# A nanobody on the helical face of a DUF4376 protein

The surface this nanobody covered was mostly one helix near the N-terminus of a DUF4376 domain-containing protein from Pseudomonadota, together with the stretch that follows it and the end of a second helix. The patch mixes small and branched hydrophobic side chains with glutamines and acidic groups. All structures and binding outcomes described here were computed, and none was measured.

Target sequence: MAYELHIERRSHELTIAEWQTAVIQLDGVRLANNDSSAVNPSTGEVISMANRDGVAEILLESGEWATCFHFVRGQISFRATATISMASDPAHIAAAKLATALGAEIVGDEGETYDWQVG

Starting nanobody: QVQLVESGGGLVQAGGSLRLSCAASGRIDSNYLMGWFRQAPGKERDIVAAISESKGKIYYADSVKGRFTISRDNAKNTVYLQMNSLKPEDTAVYYCNATDPAPPGLGESQSWGQGTQVTVSS

Here is the predicted structure of the unmutated complex.
């Protein structure tokens, strides 16, 4: 599994409402509202999956939207790709903007903090 | 510091319509993100629709797109949610929200109303 980063606020856990309002106020990030269903490969039955509340997508340079952020237990998780440290990486840019908007820090799995600048 | 009062909820049959109103007291300018959230029993509050006139943004959750319309009357300092083609899954307490676009970390940026119940019977 790849290394994960987290957007977390030390004083108080984030609420889903705070997360959602932060996402919709920023360009290049959007809430993922897709209905999900899966087919049971053993029976052929359609299985409805739970809504992906708190999932956000980022706009890639290709013009495509990609799943990036997951709201989990009062914080946001996202994957540290090979280019995540580059200021041109779309996830880096979005995380910096979101952390600033939320008054939060970007923290790695081992507790390291990242001071990514907006802009 | 902003006080929000919702009205217009009630009991309605599936397929029916309701119009929610959110009257704001206190200063709300065009930069505020005004929105509606809803909370069904046992679930967290979830965003339904939001509007920011200064940014030219209107947001709708996919589950309500095409059925609900958010609008704002600045002269009355009021935000509306027109809900058409209502379904039983729309049953929830609906909350008005005002989000100040000022930088986070200077204090709480969100204000909430007390909520209004919407019940859609089959």

Numbering runs sequentially along each chain and follows no antibody scheme. At the outset, the nanobody's framework residues F37, D46, I47 and W112 lay along the main helix, among target A17, Q20, T21 and I24. L33 of CDR1 rested against target T21, I24 and Q25. From CDR2, K57 formed a salt bridge with target D27, and Y59 covered target I24 and L31. From CDR3, P104 met target T100, and Q110 reached target E18 and T21. Each variant was built on, and compared with, the best design at that point, which I call the working design.

## The loops around the main helix

With G105N in CDR3, the binder's hold on the target was predicted to tighten. Neither the glycine nor the asparagine kept a persistent contact with the target, so the contacts did not explain the gain. Replacing a glycine may have restricted the loop's flexibility, though that is only an inference. N105 was carried forward.

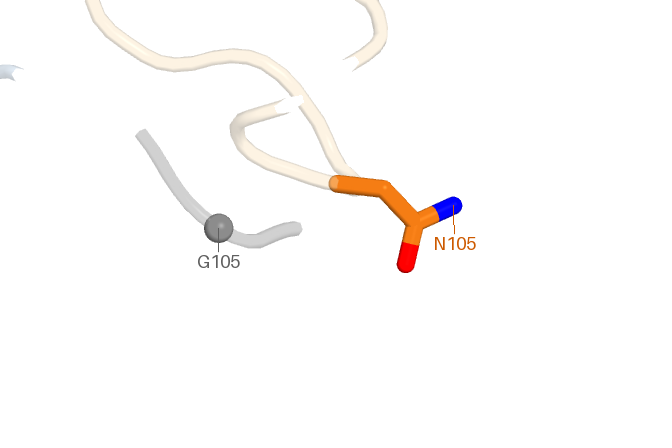
G105N, with the old binder laid onto the new pose and no target residue near enough to draw; close-ups show old side chains in gray, new ones in orange and target residues in blue. Only one of the repeated predictions is pictured each time, with dashes for its possible hydrogen bonds; the description keeps to bonds found in a majority of the models.

For K55F in CDR2, the computed verdict was much worse. The lysine had donated a hydrogen bond to the backbone of target Q25, at the end of the helix, where exposed carbonyls generally suit a positive group. A phenyl ring offers neither a donor nor a charge, which may be why the variant could not be placed reliably on the target. K55 stayed.

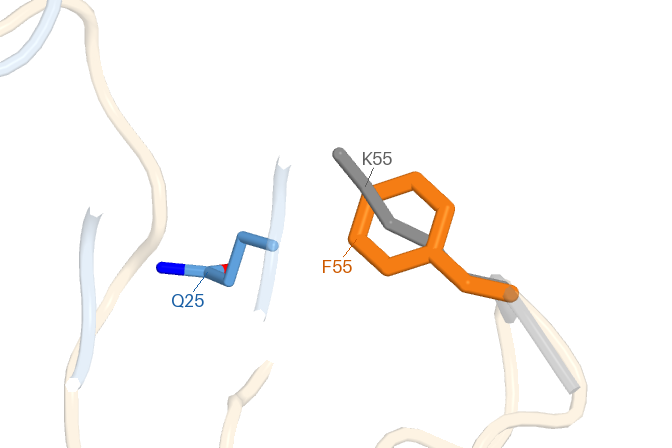
K55F beside target Q25, with the variant laid onto the earlier design's pose.

The L33I change in CDR1 seemed to hurt predicted binding badly. Leucine had spanned target T21, I24 and Q25, whereas the isoleucine variant had no dependable binding mode. The two side chains are equal in size and similarly hydrophobic, so shape was the likely issue: isoleucine branches closer to the backbone. The change was dropped.

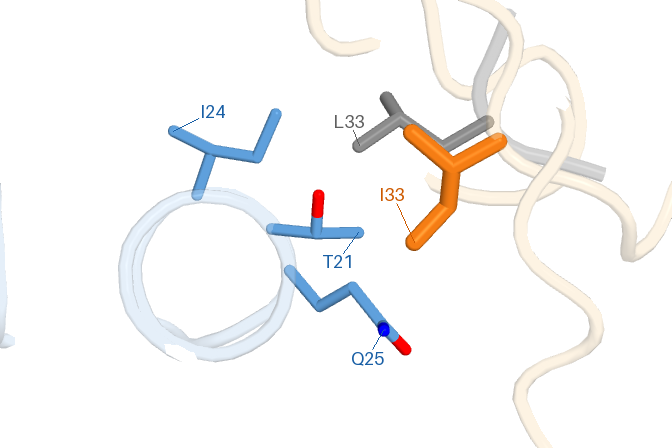
L33I with target T21, I24 and Q25.

Next to the working design, L33V+Y59D+P101M was predicted to bind far more weakly. Binder L33 had sat on the main helix, Y59 had covered target I24 and L31, and P101 in CDR3 had only grazed target Q25. Shortening the leucine and putting a carboxylate against a hydrophobic patch both looked costly. However, the variant's placement was uncertain and no single change could be blamed. None was kept.

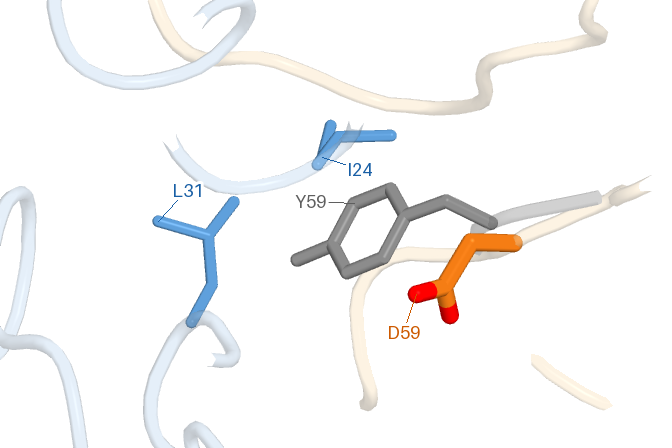
Y59D with target I24 and L31, the variant superposed on the earlier design's pose.

Swapping in L106H gave a much weaker binder in the prediction. This CDR3 leucine had leaned on target G103, just past the second helix. A glycine leaves bare backbone for a nonpolar side chain to lie against, and the more polar imidazole may have suited it poorly. No trustworthy pose emerged to check this, and L106 remained.

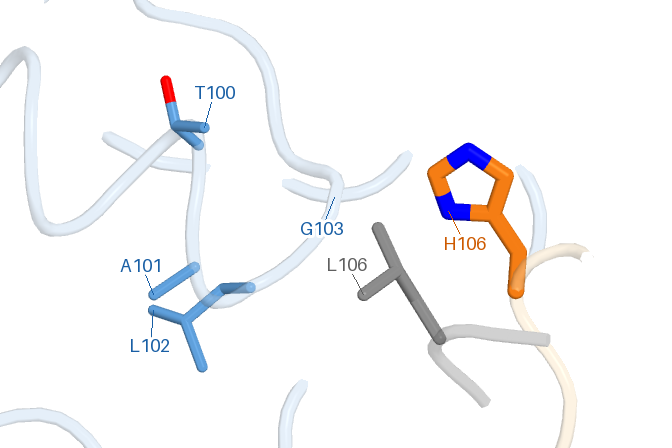
L106H near target T100, A101, L102 and G103, with the variant laid onto the earlier design's pose.

When Q110E in CDR3 was assessed, its modelled binding was weaker than the working design's. The glutamine had lain against target E18 and hydrogen-bonded to target T21. Glutamate has nearly the same shape but would bring a negative charge next to E18. Repulsion was therefore a plausible cause, although the variant's position on the target was unresolved. Q110 was retained.

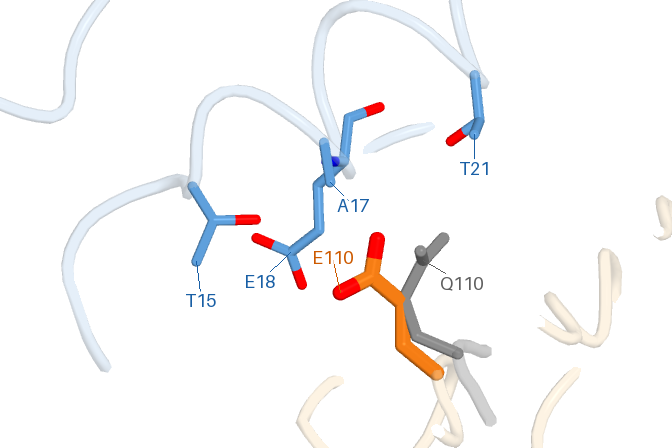
Q110E with target T15, A17, E18 and T21.

## Around target I24 and Q25

With Y59F+P101N+G107V present, the binder's grip was expected to loosen greatly. Binder Y59, which had covered target I24 and L31, lost only its hydroxyl. In CDR3, P101 had brushed target Q25 and G107 had brushed target H12. Proline and glycine strongly influence backbone shape, so replacing both could have disturbed the loop. Without a settled pose or separate variants, I could not distinguish that from the loss of the hydroxyl. The set was discarded.

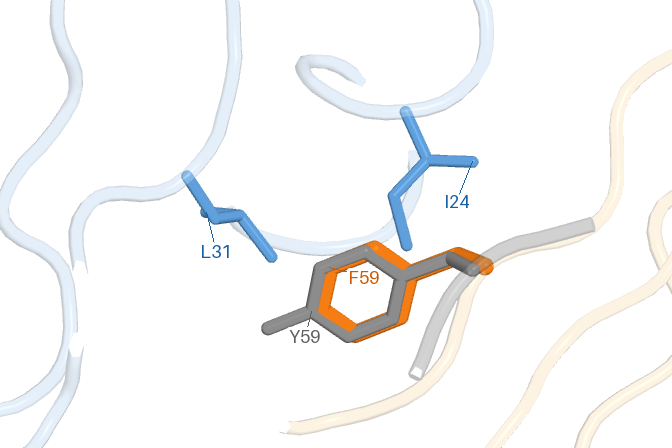
Y59F with target I24 and L31.

For S52N in CDR2, the prediction came out better. The serine had made no lasting contact, while the asparagine formed a hydrogen bond to target Q25. Its slightly longer side chain ends in an amide that can both donate and accept, which probably let it reach a partner that the serine could not. N52 joined N105 in the working design.

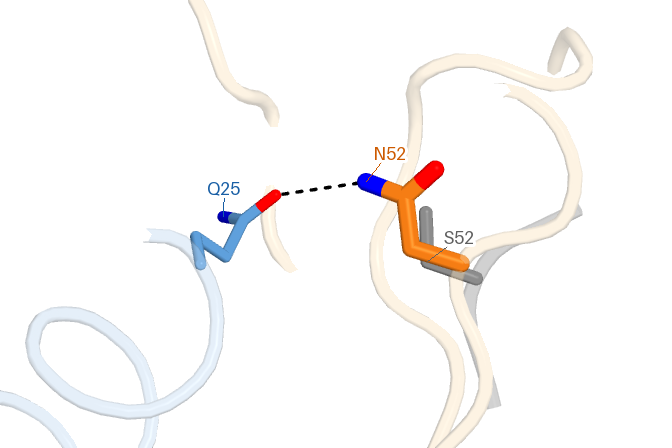
S52N with target Q25.

The T99H change, at the base of CDR3, appeared to harm computed binding. Threonine had only skimmed target T21 and Q25, and histidine pressed more fully against T21. Closer contact thus brought no benefit. The ring may have been too bulky or costly to bury, but the contacts alone did not account for the loss. T99 stayed.

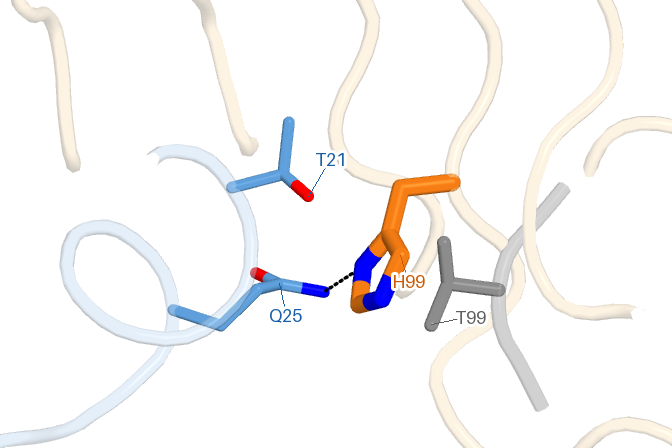
T99H with target T21 and Q25.

Compared with the working design, which now carried N52, L33I was predicted to bind worse. This time the contacts could be read: isoleucine kept target T21 and Q25 but lost I24. Elsewhere, binder F37 came off target T21, binder I47 came off target I24, and binder Q110 lost its hydrogen bond to T21. This suggested that a small difference in branching altered how the whole face sat on the helix. Leucine was kept.

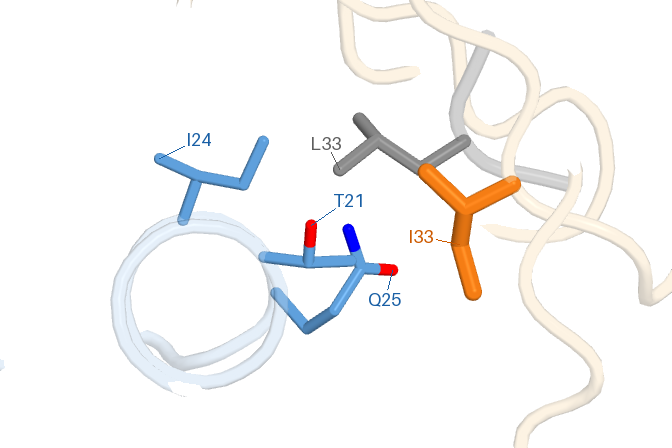
L33I shown with target T21, I24 and Q25.

Putting K55F into the same background produced a far weaker predicted binder. The lysine's hydrogen bond to the backbone of target Q25 was again removed, and again no reliable pose was found. Having N52 available to engage Q25 evidently did not compensate, and K55 remained.

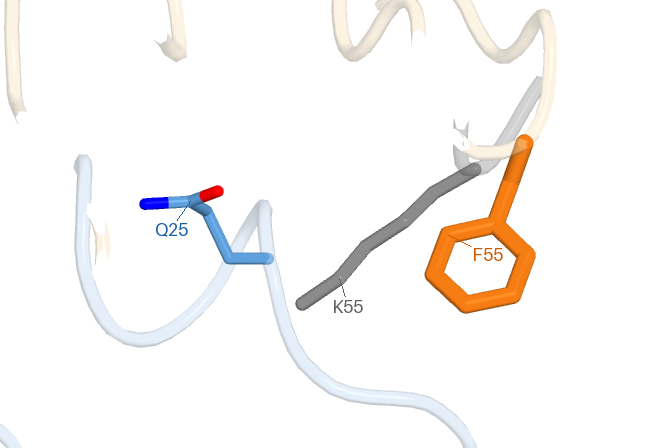
K55F and target Q25, with the variant superposed on the earlier design's pose.

## CDR3 and the two helices

Assessed for binding, P103A+L106F+Q110E was computed to fall far below the working design. Binder position 103 had no regular contact before or after. L106 had been only lightly in touch with target T100 and G103, whereas F106 lay against target A22, Q25 and A101 and made a main-chain hydrogen bond with A101. Meanwhile, binder E110 gave up the glutamine's contacts and sat near the like charge of target E18, and binder F37 lost target T21.

Since Q110E had already done harm alone, it probably contributed here, but the other changes were not isolated. The phenylalanine's contacts looked attractive without showing that it helped. All three changes were dropped.

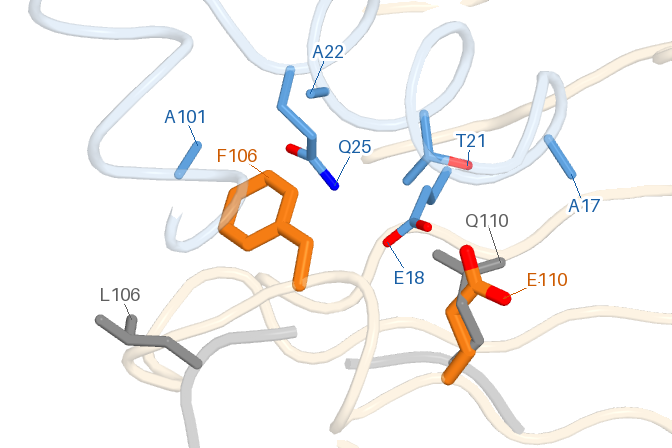
L106F+Q110E with target A17, E18, T21, A22, Q25 and A101, the old binder laid onto the new pose.

Once G107L+S109G was in place, the modelled hold on the target tightened. Binder G107 had hovered at the edge of target R9, E18 and L102, and the leucine settled against E18 and L102, bridging the helices. Position 109 had no stable contact in either form. Binder L106 gained packing against target Q25 and a main-chain hydrogen bond with target A101, and binder A50 met target I24.

In exchange, binder F37 lost its packing against target T21, and binder Q110 its packing against target E18. Nonpolar bulk between the helices was an appealing explanation for the net gain, though the new glycine could also have helped the loop settle. Both changes were carried forward.

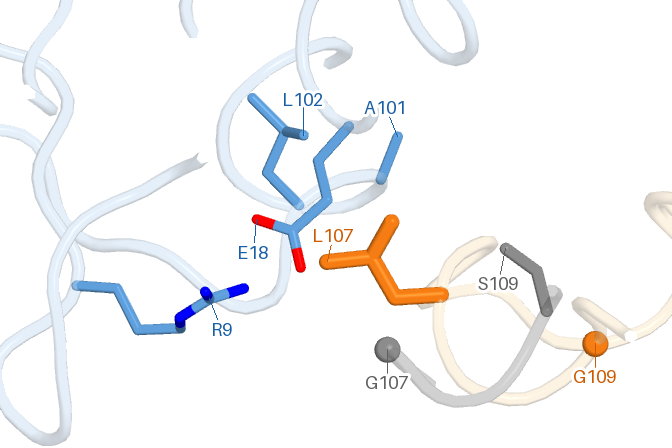
G107L+S109G with target R9, E18, A101 and L102, the old binder laid onto the new pose.

For L33Q+N105E+L107E, the call was much worse predicted binding. Binder Q33 still met target I24 and Q25 but lost T21. N105 had lightly touched target T100 through G103, and E105 made no consistent contact. E107 left target E18 and L102 and only grazed R9. Binder A50 also lost target I24, and the hydrogen bonds from binder N52 to target Q25 and from binder K57 to the backbone of target I24 disappeared. A carboxylate seemed poorly matched to a site between a glutamate and a leucine, but any of the changes could have contributed. None was adopted.

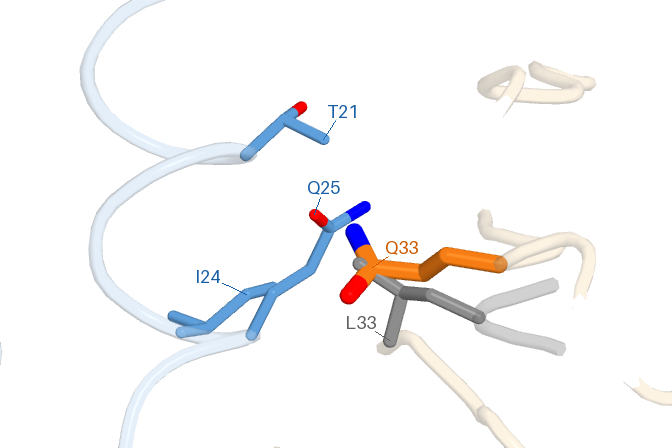
L33Q with target T21, I24 and Q25.

The P101L+L106I+L107V combination seemed to help predicted binding. Binder L101 rested against target Q25, which the proline had scarcely reached. I106 kept the leucine's contacts with target Q25 and A101, including the main-chain hydrogen bond, and added target T21 and A22. V107 held target E18 and L102 despite its smaller size.

Binder K57 also gained packing against target Q25, while binder L33 came away from target T21 and Q25, and binder A50 from target I24. CDR3 appeared to take over surface that CDR1 had covered. The credit belonged to the three changes together, and all entered the working design.

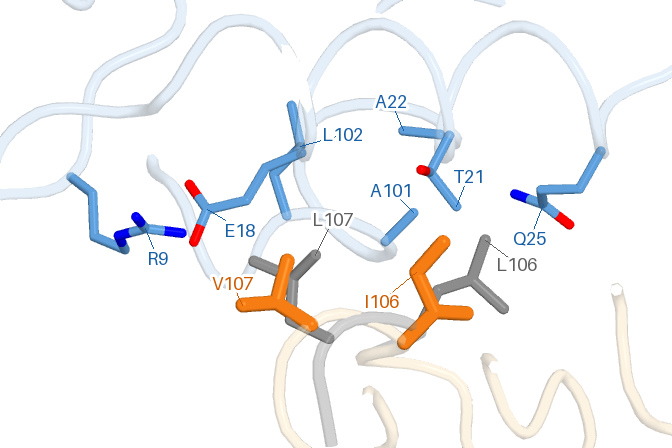
L106I+L107V with target R9, E18, T21, A22, Q25, A101 and L102.

Set beside that working design, A50K+N105L+V107P was predicted to bind far worse. A50 in CDR2 had been in marginal contact with target I24, as had binder N105 with target T100 through G103, while binder V107 had been seated on target E18 and L102. Lysine may have crowded a hydrophobic spot, and proline may have bent the backbone beside I106. The variant gave no credible pose with which to test either idea, and it was set aside.

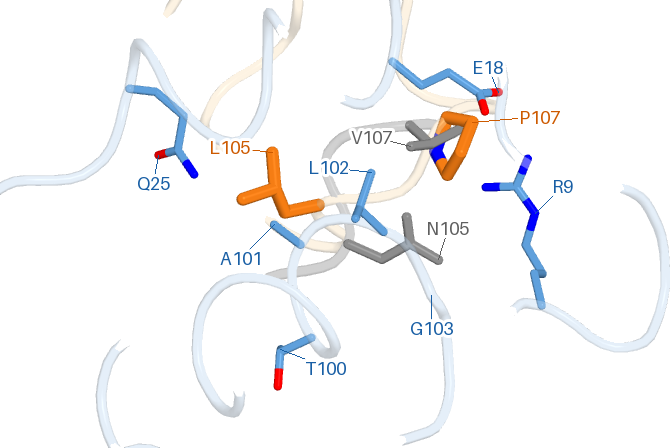
N105L+V107P with target R9, E18, Q25 and T100 through G103, the variant laid onto the earlier design's pose.

## The whole interface

The best design overall carried S52N+P101L+G105N+L106I+G107V+S109G. It was predicted to bind far better than the starting nanobody, and its interface was modelled with confidence.

Final sequence: QVQLVESGGGLVQAGGSLRLSCAASGRIDSNYLMGWFRQAPGKERDIVAAINESKGKIYYADSVKGRFTISRDNAKNTVYLQMNSLKPEDTAVYYCNATDLAPPNIVEGQSWGQGTQVTVSS

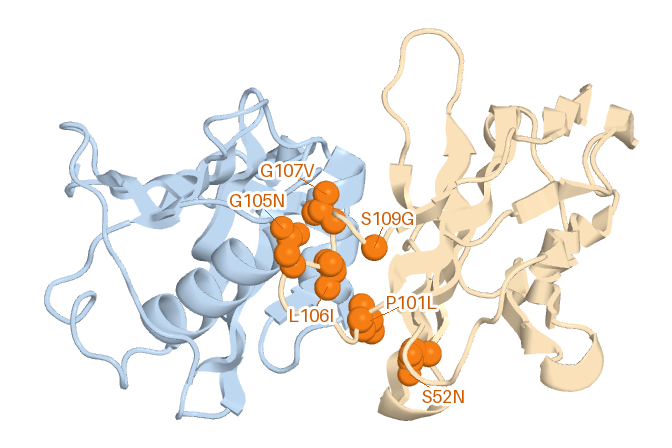
The whole final complex, with the target in pale blue, the binder in pale orange and the side chains that differ from the start as orange spheres.

The predictions favored a binder that covered the main helix with nonpolar side chains and placed polar groups along its edges. Binder F37 and W112 covered target A17, E44 lay against target I16, and I47 and Y59 shared target I24, with Y59 extending to L31. Binder D46 and I47 hydrogen-bonded to target Q20, and D62 to the backbone of target N34. Binder K57 paired with target D27 and bonded to the backbone of target L26. Most of these positions were never varied, so their importance rested on the modelled structure alone.

In CDR3, the preferred combination was aliphatic: leucine at 101 against target Q25, isoleucine at 106 between the helices with its backbone bonded to target A101, and leucine or valine at 107 against target E18 and L102, accompanied by glycine at 109. These arrived in groups and are best read that way. Single changes supported asparagine at binder positions 52 and 105, lysine at 55, threonine at 99 and a neutral glutamine at 110. They also supported leucine over isoleucine at 33, at least before CDR3 took over part of its surface.

The predictions argued against phenylalanine at binder position 55, histidine at 99 or 106, and a negative charge at 110 beside target E18. More tentatively, because the evidence came from combined changes, they also disfavored acidic side chains at 59 and 107, where this target offers hydrophobic surface to cover.